# Minibinder substitutions against a MurNAc-LAA domain-containing protein

The target is a MurNAc-LAA domain-containing protein from Bacillota.

Target sequence: MFLLGFGANVLFFNDDSIEVYANNNMETIVIDAGHGGYDVGCIALDGTQEKDITLDIALSTGELLEEAGYNVVYTRTSDNVSWPEDNKEDLQSRIDIAEDADANYYISIHINSSDYNDGASGYETYVDFNDDEMVEMAESIHAQLKLLNYAQDRGLVDTNETPLYVVSNNSIPALLLEVGFITDTNDFNYMVNNGDDLAQAIANGIMNSIETEEISKEV

Starting binder: MDERLREALREAGFRLVNRRVYYPADSYDREKFERAKRIVEEHGYQVKDVIRHHELGVIILNLE

Modelled complex:
């Protein structure tokens, strides 16, 4: 390890490279796998449960963010949930985890369903339209998902008009992504077989948005 | 969006926000769906697709 000085700045170099300044990934991101434990979520025709798909995608997304140097906190990492079997206490416990971690961002991963045999498919994100940074992050995620060509981009839904607990009651800037419809054969097959591609797109969308915001603050 | 449609839906117990019609998911949601669809069609709109939104506990009719 050797030392290079640049006035008030100090750079440390070794084989494991150390970024003092331009590559600061100290932001804390909460990744929330929807449902879990007692709450299975939606169920696919073959019996596959939403909670298992959301967990797989959430863990893969978090791993990619960790590899990029972010601090990742999960609301759950398995089917063993830390909260009671009560919907409100469940949702509040997820928020409490994020607030206790002093997180910068809260990303919830869910899956839609439709019982109406109407061809409903595609992804959408619930976000507070008054939170410009989180709107930009939602758009960044959707841009990456669009590159996969797996499903329809249903756009963003404003939580000021359609309140959603983990976004609307969260002191941490938040969004909730519905990745597709478990009831649509194409969406379902993609989510089950290509979850790693989804995780990469979500992680890229998050990281690109954070990097863009950091550049804007410097200008 | 047609203000007459918004009022007709509201009077029937439905909520219109932009191009989405919301109502609580319950044991009568199929009957409510048919009623909401009829009101929508009478005002010149069509239901594109429907979401059963588990997190919100609602049925959402997306209009076109």
């Amino acid at each position: 390890m050797f030392l290079l000085g640049f006035g008030a700045n100090v750079l440390f170099f070794n084989d494991d490279s150390i970024e003092v300044y331009a590559n600061n990934n100290m932001e804390t991101i909460v990744i929330d796998a929807g449902h879990g434990g007692y709450d299975v979520g939606c169920i696919a025709l073959d019996g596959t449960q939403e909670k298992d798909i959301t967990l797989d995608i959430a863990l893969s997304t978090g791993e990619l963010l960790e590899e990029a140097g972010y601090n990742v906190v999960y609301t759950r990492t398995s089917d063993n949930v830390s909260w009671p079997e009560d919907n409100k206490e469940d949702l509040q416990s997820r928020i409490d985890i994020a607030e206790d971690a002093d997180a910068n961002y809260y990303i919830s991963i869910h899956i839609n369903s439709s019982d109406y045999n109407d061809g409903a498919s595609g992804y959408e994100t619930y976000v507070d339209f008054n939170d410009d940074e989180m709107v930009e992050m939602a758009e960044s995620i959707h841009a990456q998902l669009k590159l996969l060509n797996y499903a329809q981009d249903r756009g963003l839904v404003d939580t000021n008009e359609t309140p959603l607990y983990v976004v609307s009651n969260n002191s941490i800037p938040a969004l909730l992504l519905e990745v597709g419809f478990i009831t649509d054969t194409n969406d379902f097959n993609y989510m089950v077989n290509n979850g790693d591609d989804l995780a990469q797109a979500i992680a890229n969308g998050i990281m690109n948005s954070i990097e863009t915001e950091e550049i804007s603050k410097e200008v | 969006m047609d203000e007459r449609l918004r009022e007709a839906l509201r009077e029937a117990g439905f909520r219109l926000v932009n191009r989405r019609v919301y109502y609580p998911a319950d044991s009568y949601d199929r009957e409510k769906f048919e009623r909401a669809k009829r009101i929508v069609e009478e005002h010149g709109y069509q239901v594109k697709d429907v979401i059963r939104h588990h997190e919100l506990g609602v049925i959402i009719l997306n209009l076109e």

All structures and effects described here come from computation, not from experiment.

## Asn18Lys + Asp29Ala

In the starting binder, the first parent, loop residue Asn18 hydrogen-bonds to target Glu161, while Asp29 in helix 2 only grazes target Tyr116. Compared with this parent, the mutant is predicted to enhance affinity, and it becomes the new parent. Lys18 forms a salt bridge with Glu161, and Ala29 stays peripheral. The charge pairing is a plausible cause, though neither substitution is tested alone.

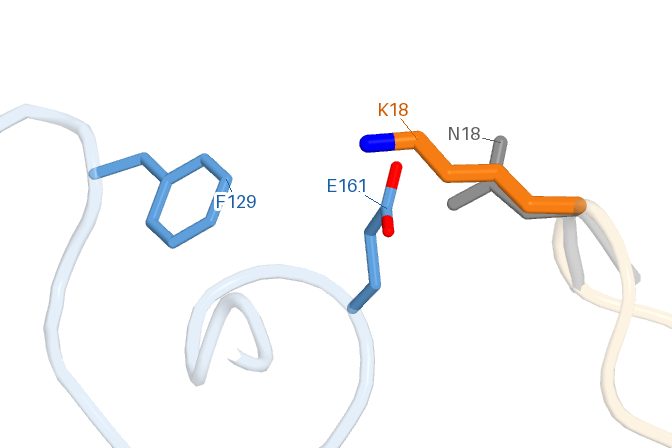
Asn18Lys, with the old side chain gray, the new one orange, and target Phe129 and Glu161 blue. Only one of the repeated predictions is pictured each time, with dashes for its possible hydrogen bonds; the text counts only contacts that most of the models share.

## Val17Lys

Val17, in binder strand 1, rests against target Glu161. The Val17Lys mutant is expected to bind far less avidly than the parent and is dropped. Despite its opposite charge, Lys17 hardly reaches Glu161. Binder Arg15 also loses its hydrogen bond to the Glu161 backbone, suggesting that valine's compact packing helps seat this edge.

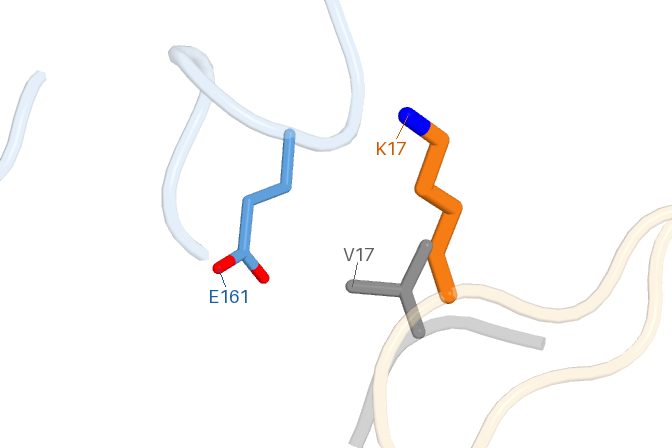
Val17Lys beside target Glu161.

## Arg20His

Arg20, in binder strand 2, makes a salt bridge with target Glu124 and a hydrogen bond to target Tyr126, close to the target's like-charged Arg154. The predicted effect of Arg20His on binding is a large reduction, so the parent stays. The mutant cannot be placed reliably on the target. Histidine, shorter and mostly uncharged, probably cannot replace the salt bridge.

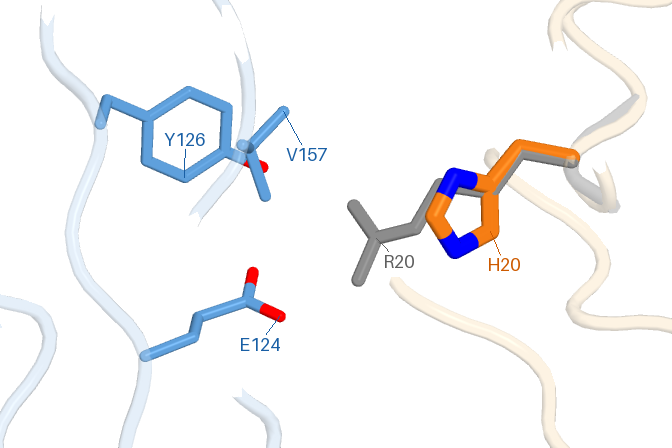
Arg20His overlaid on the parent's pose, with target Glu124, Tyr126 and Val157.

## Val50Thr

Val50, in binder strand 3, lies against target Tyr116 and hydrogen-bonds through its backbone to target Ser114 and Asp118. Val50Thr is expected to render the binder more potent at binding, and it is carried forward. Thr50 keeps those contacts and adds side-chain hydrogen bonds to Ser114 and Asp118. A hydroxyl on a valine-sized frame apparently suits this polar loop, outweighing contacts lost at binder Arg30 and Ile59.

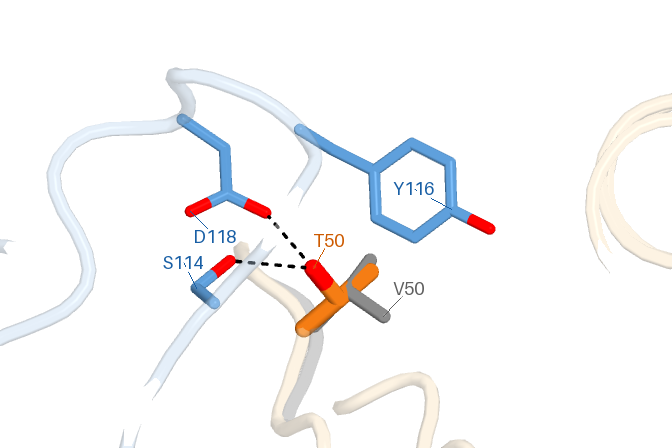
Val50Thr with target Ser114, Tyr116 and Asp118.

## Arg20Tyr + Glu55Asp + Ile59Gln

Binder Arg20 pairs with target Glu124, loop residue Glu55 hydrogen-bonds to target His35 and His110, and Ile59 in strand 4 brushes target Tyr116. Together, the substitutions are predicted to reduce affinity relative to the parent, and none is kept. Tyr20 finds no stable partner, the shorter Asp55 holds only His110, and Gln59 hydrogen-bonds to target Asp115. Losing contact with either Glu124 or His35 could explain the decline.

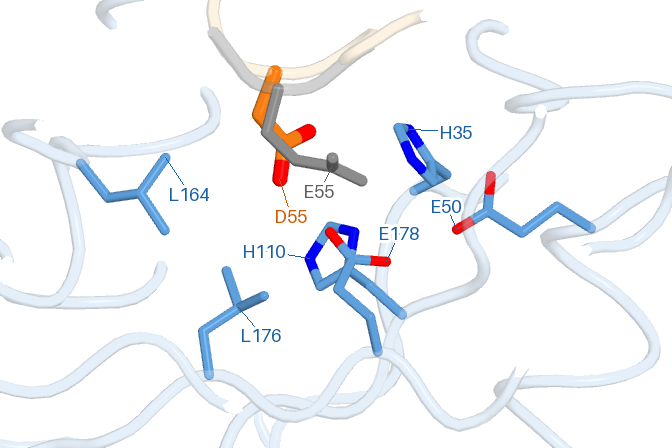
Glu55Asp among target His35, Glu50, His110, Leu164, Leu176 and Glu178.

## Tyr23Phe + Arg30Asp + Phe33Tyr

Binder Phe33 in helix 2 leans on target Tyr116, which Arg30 in the same helix and Tyr23 in strand 2 scarcely touch. This mutant is predicted to bind more avidly than the parent, and replaces it. Asp30 hydrogen-bonds to Tyr116, Tyr33 maintains the packing, and Phe23 makes no lasting contact. The new hydrogen bond may help, but its contribution is not isolated.

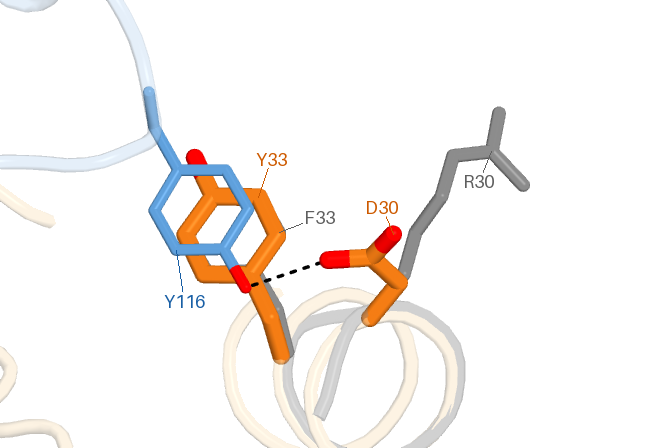
Phe33Tyr and Arg30Asp around target Tyr116.

## Thr50Met

The side chain of binder Thr50 hydrogen-bonds to target Ser114 and Asp118. Judged against the parent, the computed effect of Thr50Met is a large reduction in binding, and it is discarded. Met50 retains the backbone bonds and spreads over target Ser114, Asp115 and Tyr116, while binder Leu56 loses contact with target Tyr126 and Thr162. The missing hydroxyl and added bulk probably both hurt.

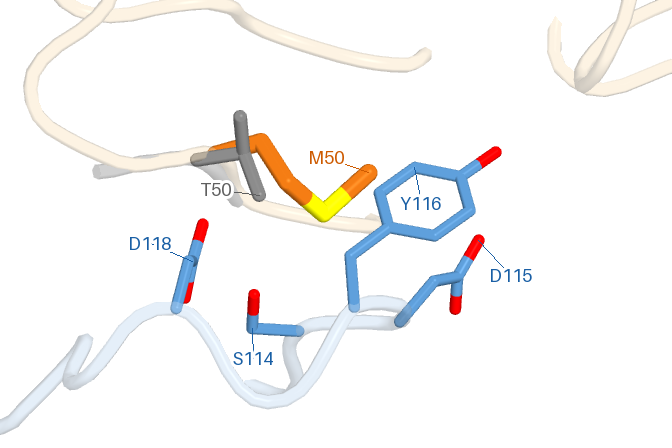
Thr50Met with target Ser114, Asp115, Tyr116 and Asp118.

## Tyr22Phe

Tyr22, in binder strand 2, both touches and hydrogen-bonds to target Thr162. Tyr22Phe is predicted to make the binder less potent at binding, so tyrosine stays. The ring still meets Thr162, but the hydrogen bond disappears, as do contacts made by binder Arg15 and Leu56. The hydroxyl seems to steady the binder along this target loop.

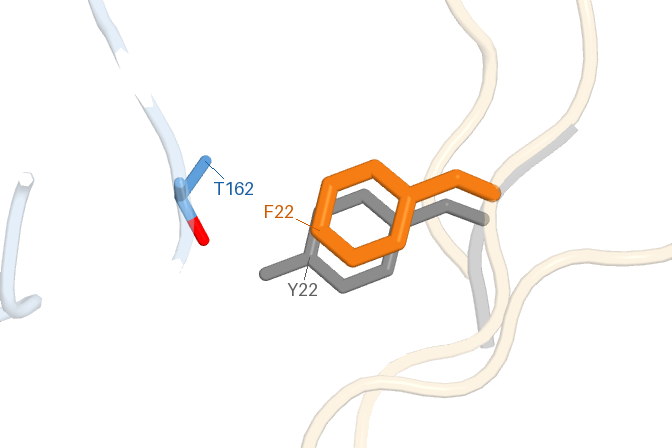
Tyr22Phe beside target Thr162.

## Thr50Val

This reversion removes the binder hydroxyl that engages target Ser114 and Asp118. Compared with the parent, Thr50Val is predicted to reduce affinity and is not kept. Val50 preserves the backbone bonds and sits against target Tyr116 and Asp118. Since valine and threonine are similar in shape, the difference most likely lies in the side-chain hydrogen bonds.

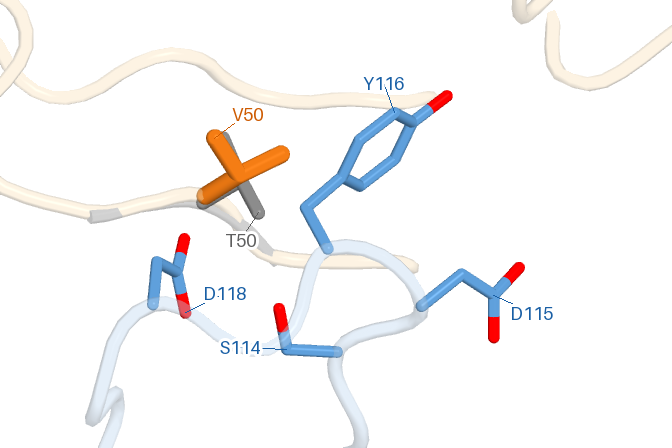
Thr50Val with target Ser114, Asp115, Tyr116 and Asp118.

## Asp49Trp + His54Met

Asp49, in binder strand 3, forms a salt bridge with target Arg154 and touches target Asp118 and Ala120. Binder loop residue His54 contacts target Cys42. The mutant is expected to bind much less avidly than the parent, which is retained. Trp49 lies across target Ala120, Gln152 and Arg154, and Met54 shifts to target His35 and Gly41. The new packing may not repay the lost salt bridge, although either substitution could be responsible.

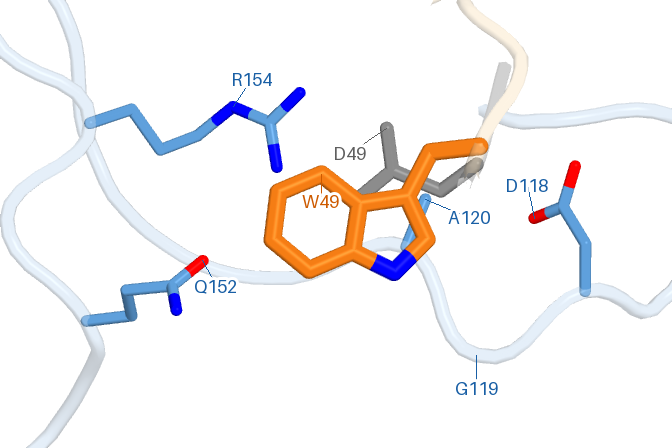
Asp49Trp with target Asp118, Gly119, Ala120, Gln152 and Arg154.

## Asp49Arg + Thr50Tyr + Glu55Asp

In the parent, Asp49 pairs with target Arg154, Thr50 bonds to target Ser114 and Asp118, and Glu55 bonds to target His35 and His110. The modelled effect on binding is a large reduction, and the mutant is set aside. No dependable binding mode emerges. Repulsion between Arg49 and Arg154, crowding by Tyr50 and the shorter reach of Asp55 are all possible causes.

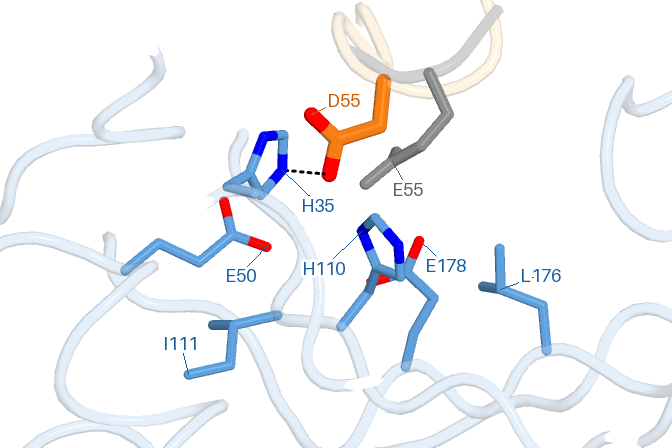
Glu55Asp among target His35, Glu50, His110, Ile111, Leu176 and Glu178.

## Tyr33Phe

Binder Tyr33 sits against target Tyr116. Reverting it is expected to leave the binder neither more nor less potent at binding, and the parent keeps tyrosine. Phe33 makes the same contact, so the ring appears sufficient. This suggests that the earlier gain involving Phe33Tyr came from Arg30Asp, Tyr23Phe or both.

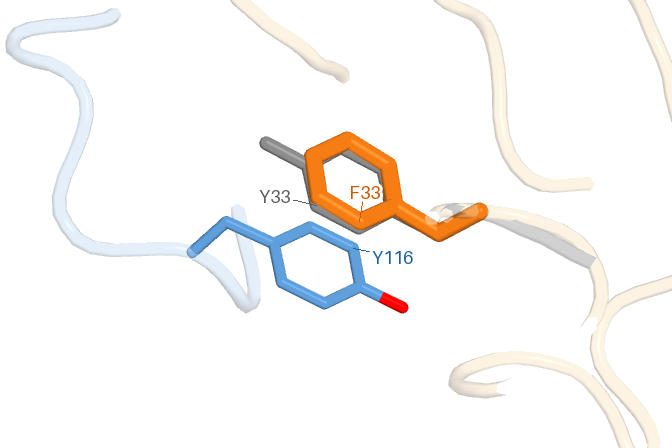
Tyr33Phe beside target Tyr116.

## Arg52Leu

Arg52, in binder strand 3, bonds through its backbone to target Ser113, while its side chain lies along target Asp115 in a salt bridge. Arg52Leu is predicted to reduce affinity relative to the parent and is dropped. Leu52 keeps the backbone bonds but leaves Asp115, and binder Arg20 loses its hydrogen bond to target Tyr126. The missing charge pair is the likeliest cause.

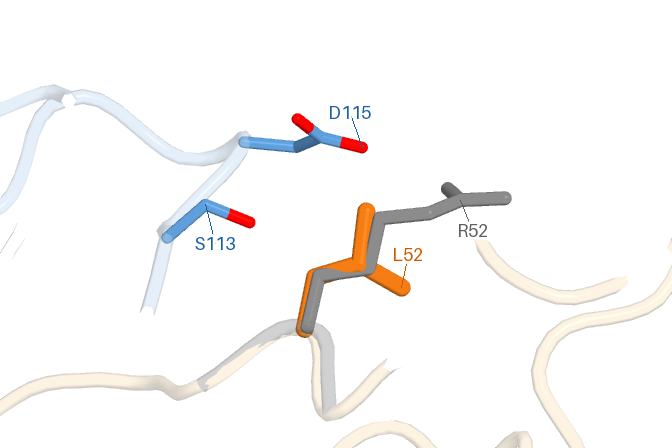
Arg52Leu with target Ser113 and Asp115.

## His53Arg

His53, in binder strand 3, hydrogen-bonds to target Tyr126 and Glu178. The His53Arg mutant is expected to bind far less avidly than the parent, so histidine stays. Arg53 gains a salt bridge with Glu178 and a hydrogen bond to target Asn112, but now merely rests on Tyr126. Binder Glu55 loses its bond to target His35, and binder Arg52 loses a backbone bond to target Ser113. The longer side chain probably unsettles its neighbours.

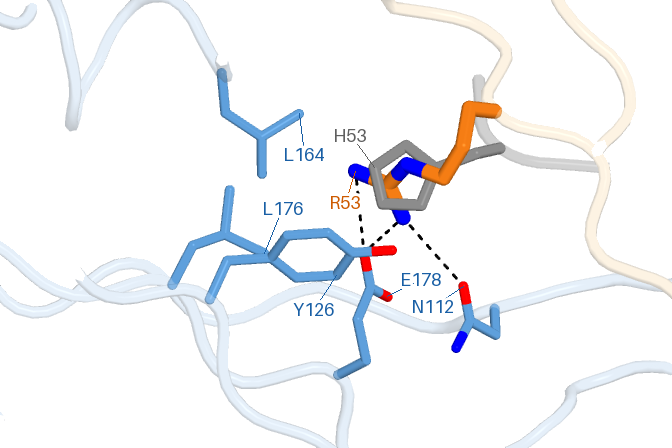
His53Arg among target Asn112, Tyr126, Leu164, Leu176 and Glu178.

## Thr50Tyr + Glu55Gln

Binder Thr50 engages target Ser114 and Asp118, while binder Glu55 reaches target His35 and His110 near the target's acidic Glu50 and Glu178. Against the parent, the predicted effect is a large reduction in binding, and neither substitution is kept. The mutant's placement is too uncertain to assign contacts. Any relief of charge repulsion is presumably outweighed by tyrosine's bulk, the loss of a useful carboxylate, or both.

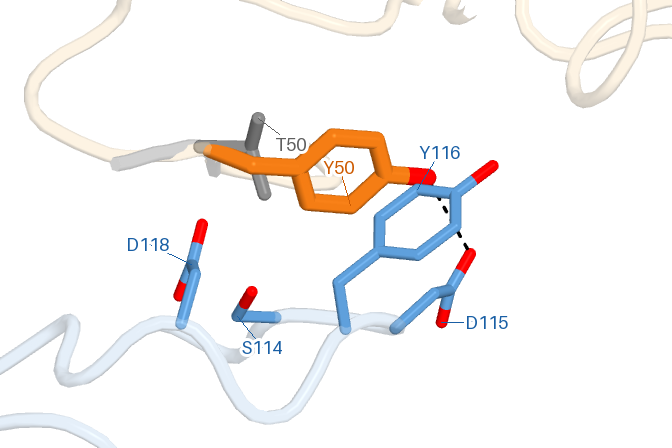
Thr50Tyr with target Ser114, Asp115, Tyr116 and Asp118.

## Thr50Gln

Binder Thr50 touches target Tyr116 and offers its hydroxyl to target Ser114 and Asp118. Thr50Gln is expected to render the binder less potent at binding, so the parent stands. The glutamine side chain hydrogen-bonds to target Ser114 and Asp115 but not Asp118, and binder Glu55 loses its bond to target His35. Polarity alone seems insufficient here without threonine's compact shape.

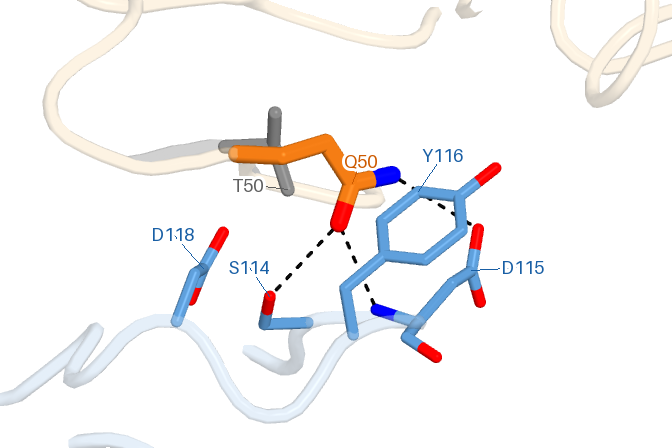
Thr50Gln with target Ser114, Asp115, Tyr116 and Asp118.

## The resulting design and what the target wants

The best design carries Asn18Lys + Tyr23Phe + Asp29Ala + Arg30Asp + Phe33Tyr + Val50Thr. It is predicted to bind far better than the starting binder, with a confidently modelled interface.

Final binder: MDERLREALREAGFRLVKRRVYFPADSYADEKYERAKRIVEEHGYQVKDTIRHHELGVIILNLE

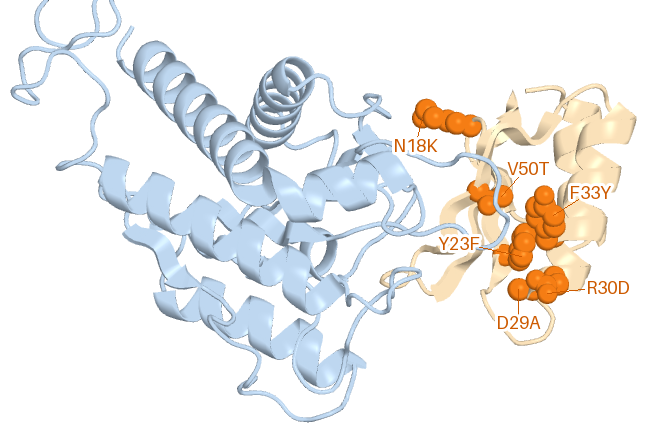
The final complex, with the target pale blue, the binder pale orange and the substituted side chains as orange spheres.

The predictions favor a largely polar interface centred on binder strand 3, whose backbone bonds to target Ser113, Ser114 and Asp118. Position 50 does best with small, hydrogen-bonding threonine, position 52 with a positive charge facing target Asp115, and position 53 with histidine meeting target Tyr126 and Glu178. Binder Asp49, opposite target Arg154, and Glu55, at target His35 and His110, also look worth keeping, although they are changed only in combinations.

Elsewhere on the binder, the predictions favor Arg20 for target Glu124, the Tyr22 hydroxyl for target Thr162, and Val17, probably with Lys18, for target Glu161. Either phenylalanine or tyrosine at position 33 serves target Tyr116, possibly helped by Asp30. The predictions disfavor enlarging position 50, lengthening position 53, removing established salt bridges, and adding a complementary charge at the expense of a good fit.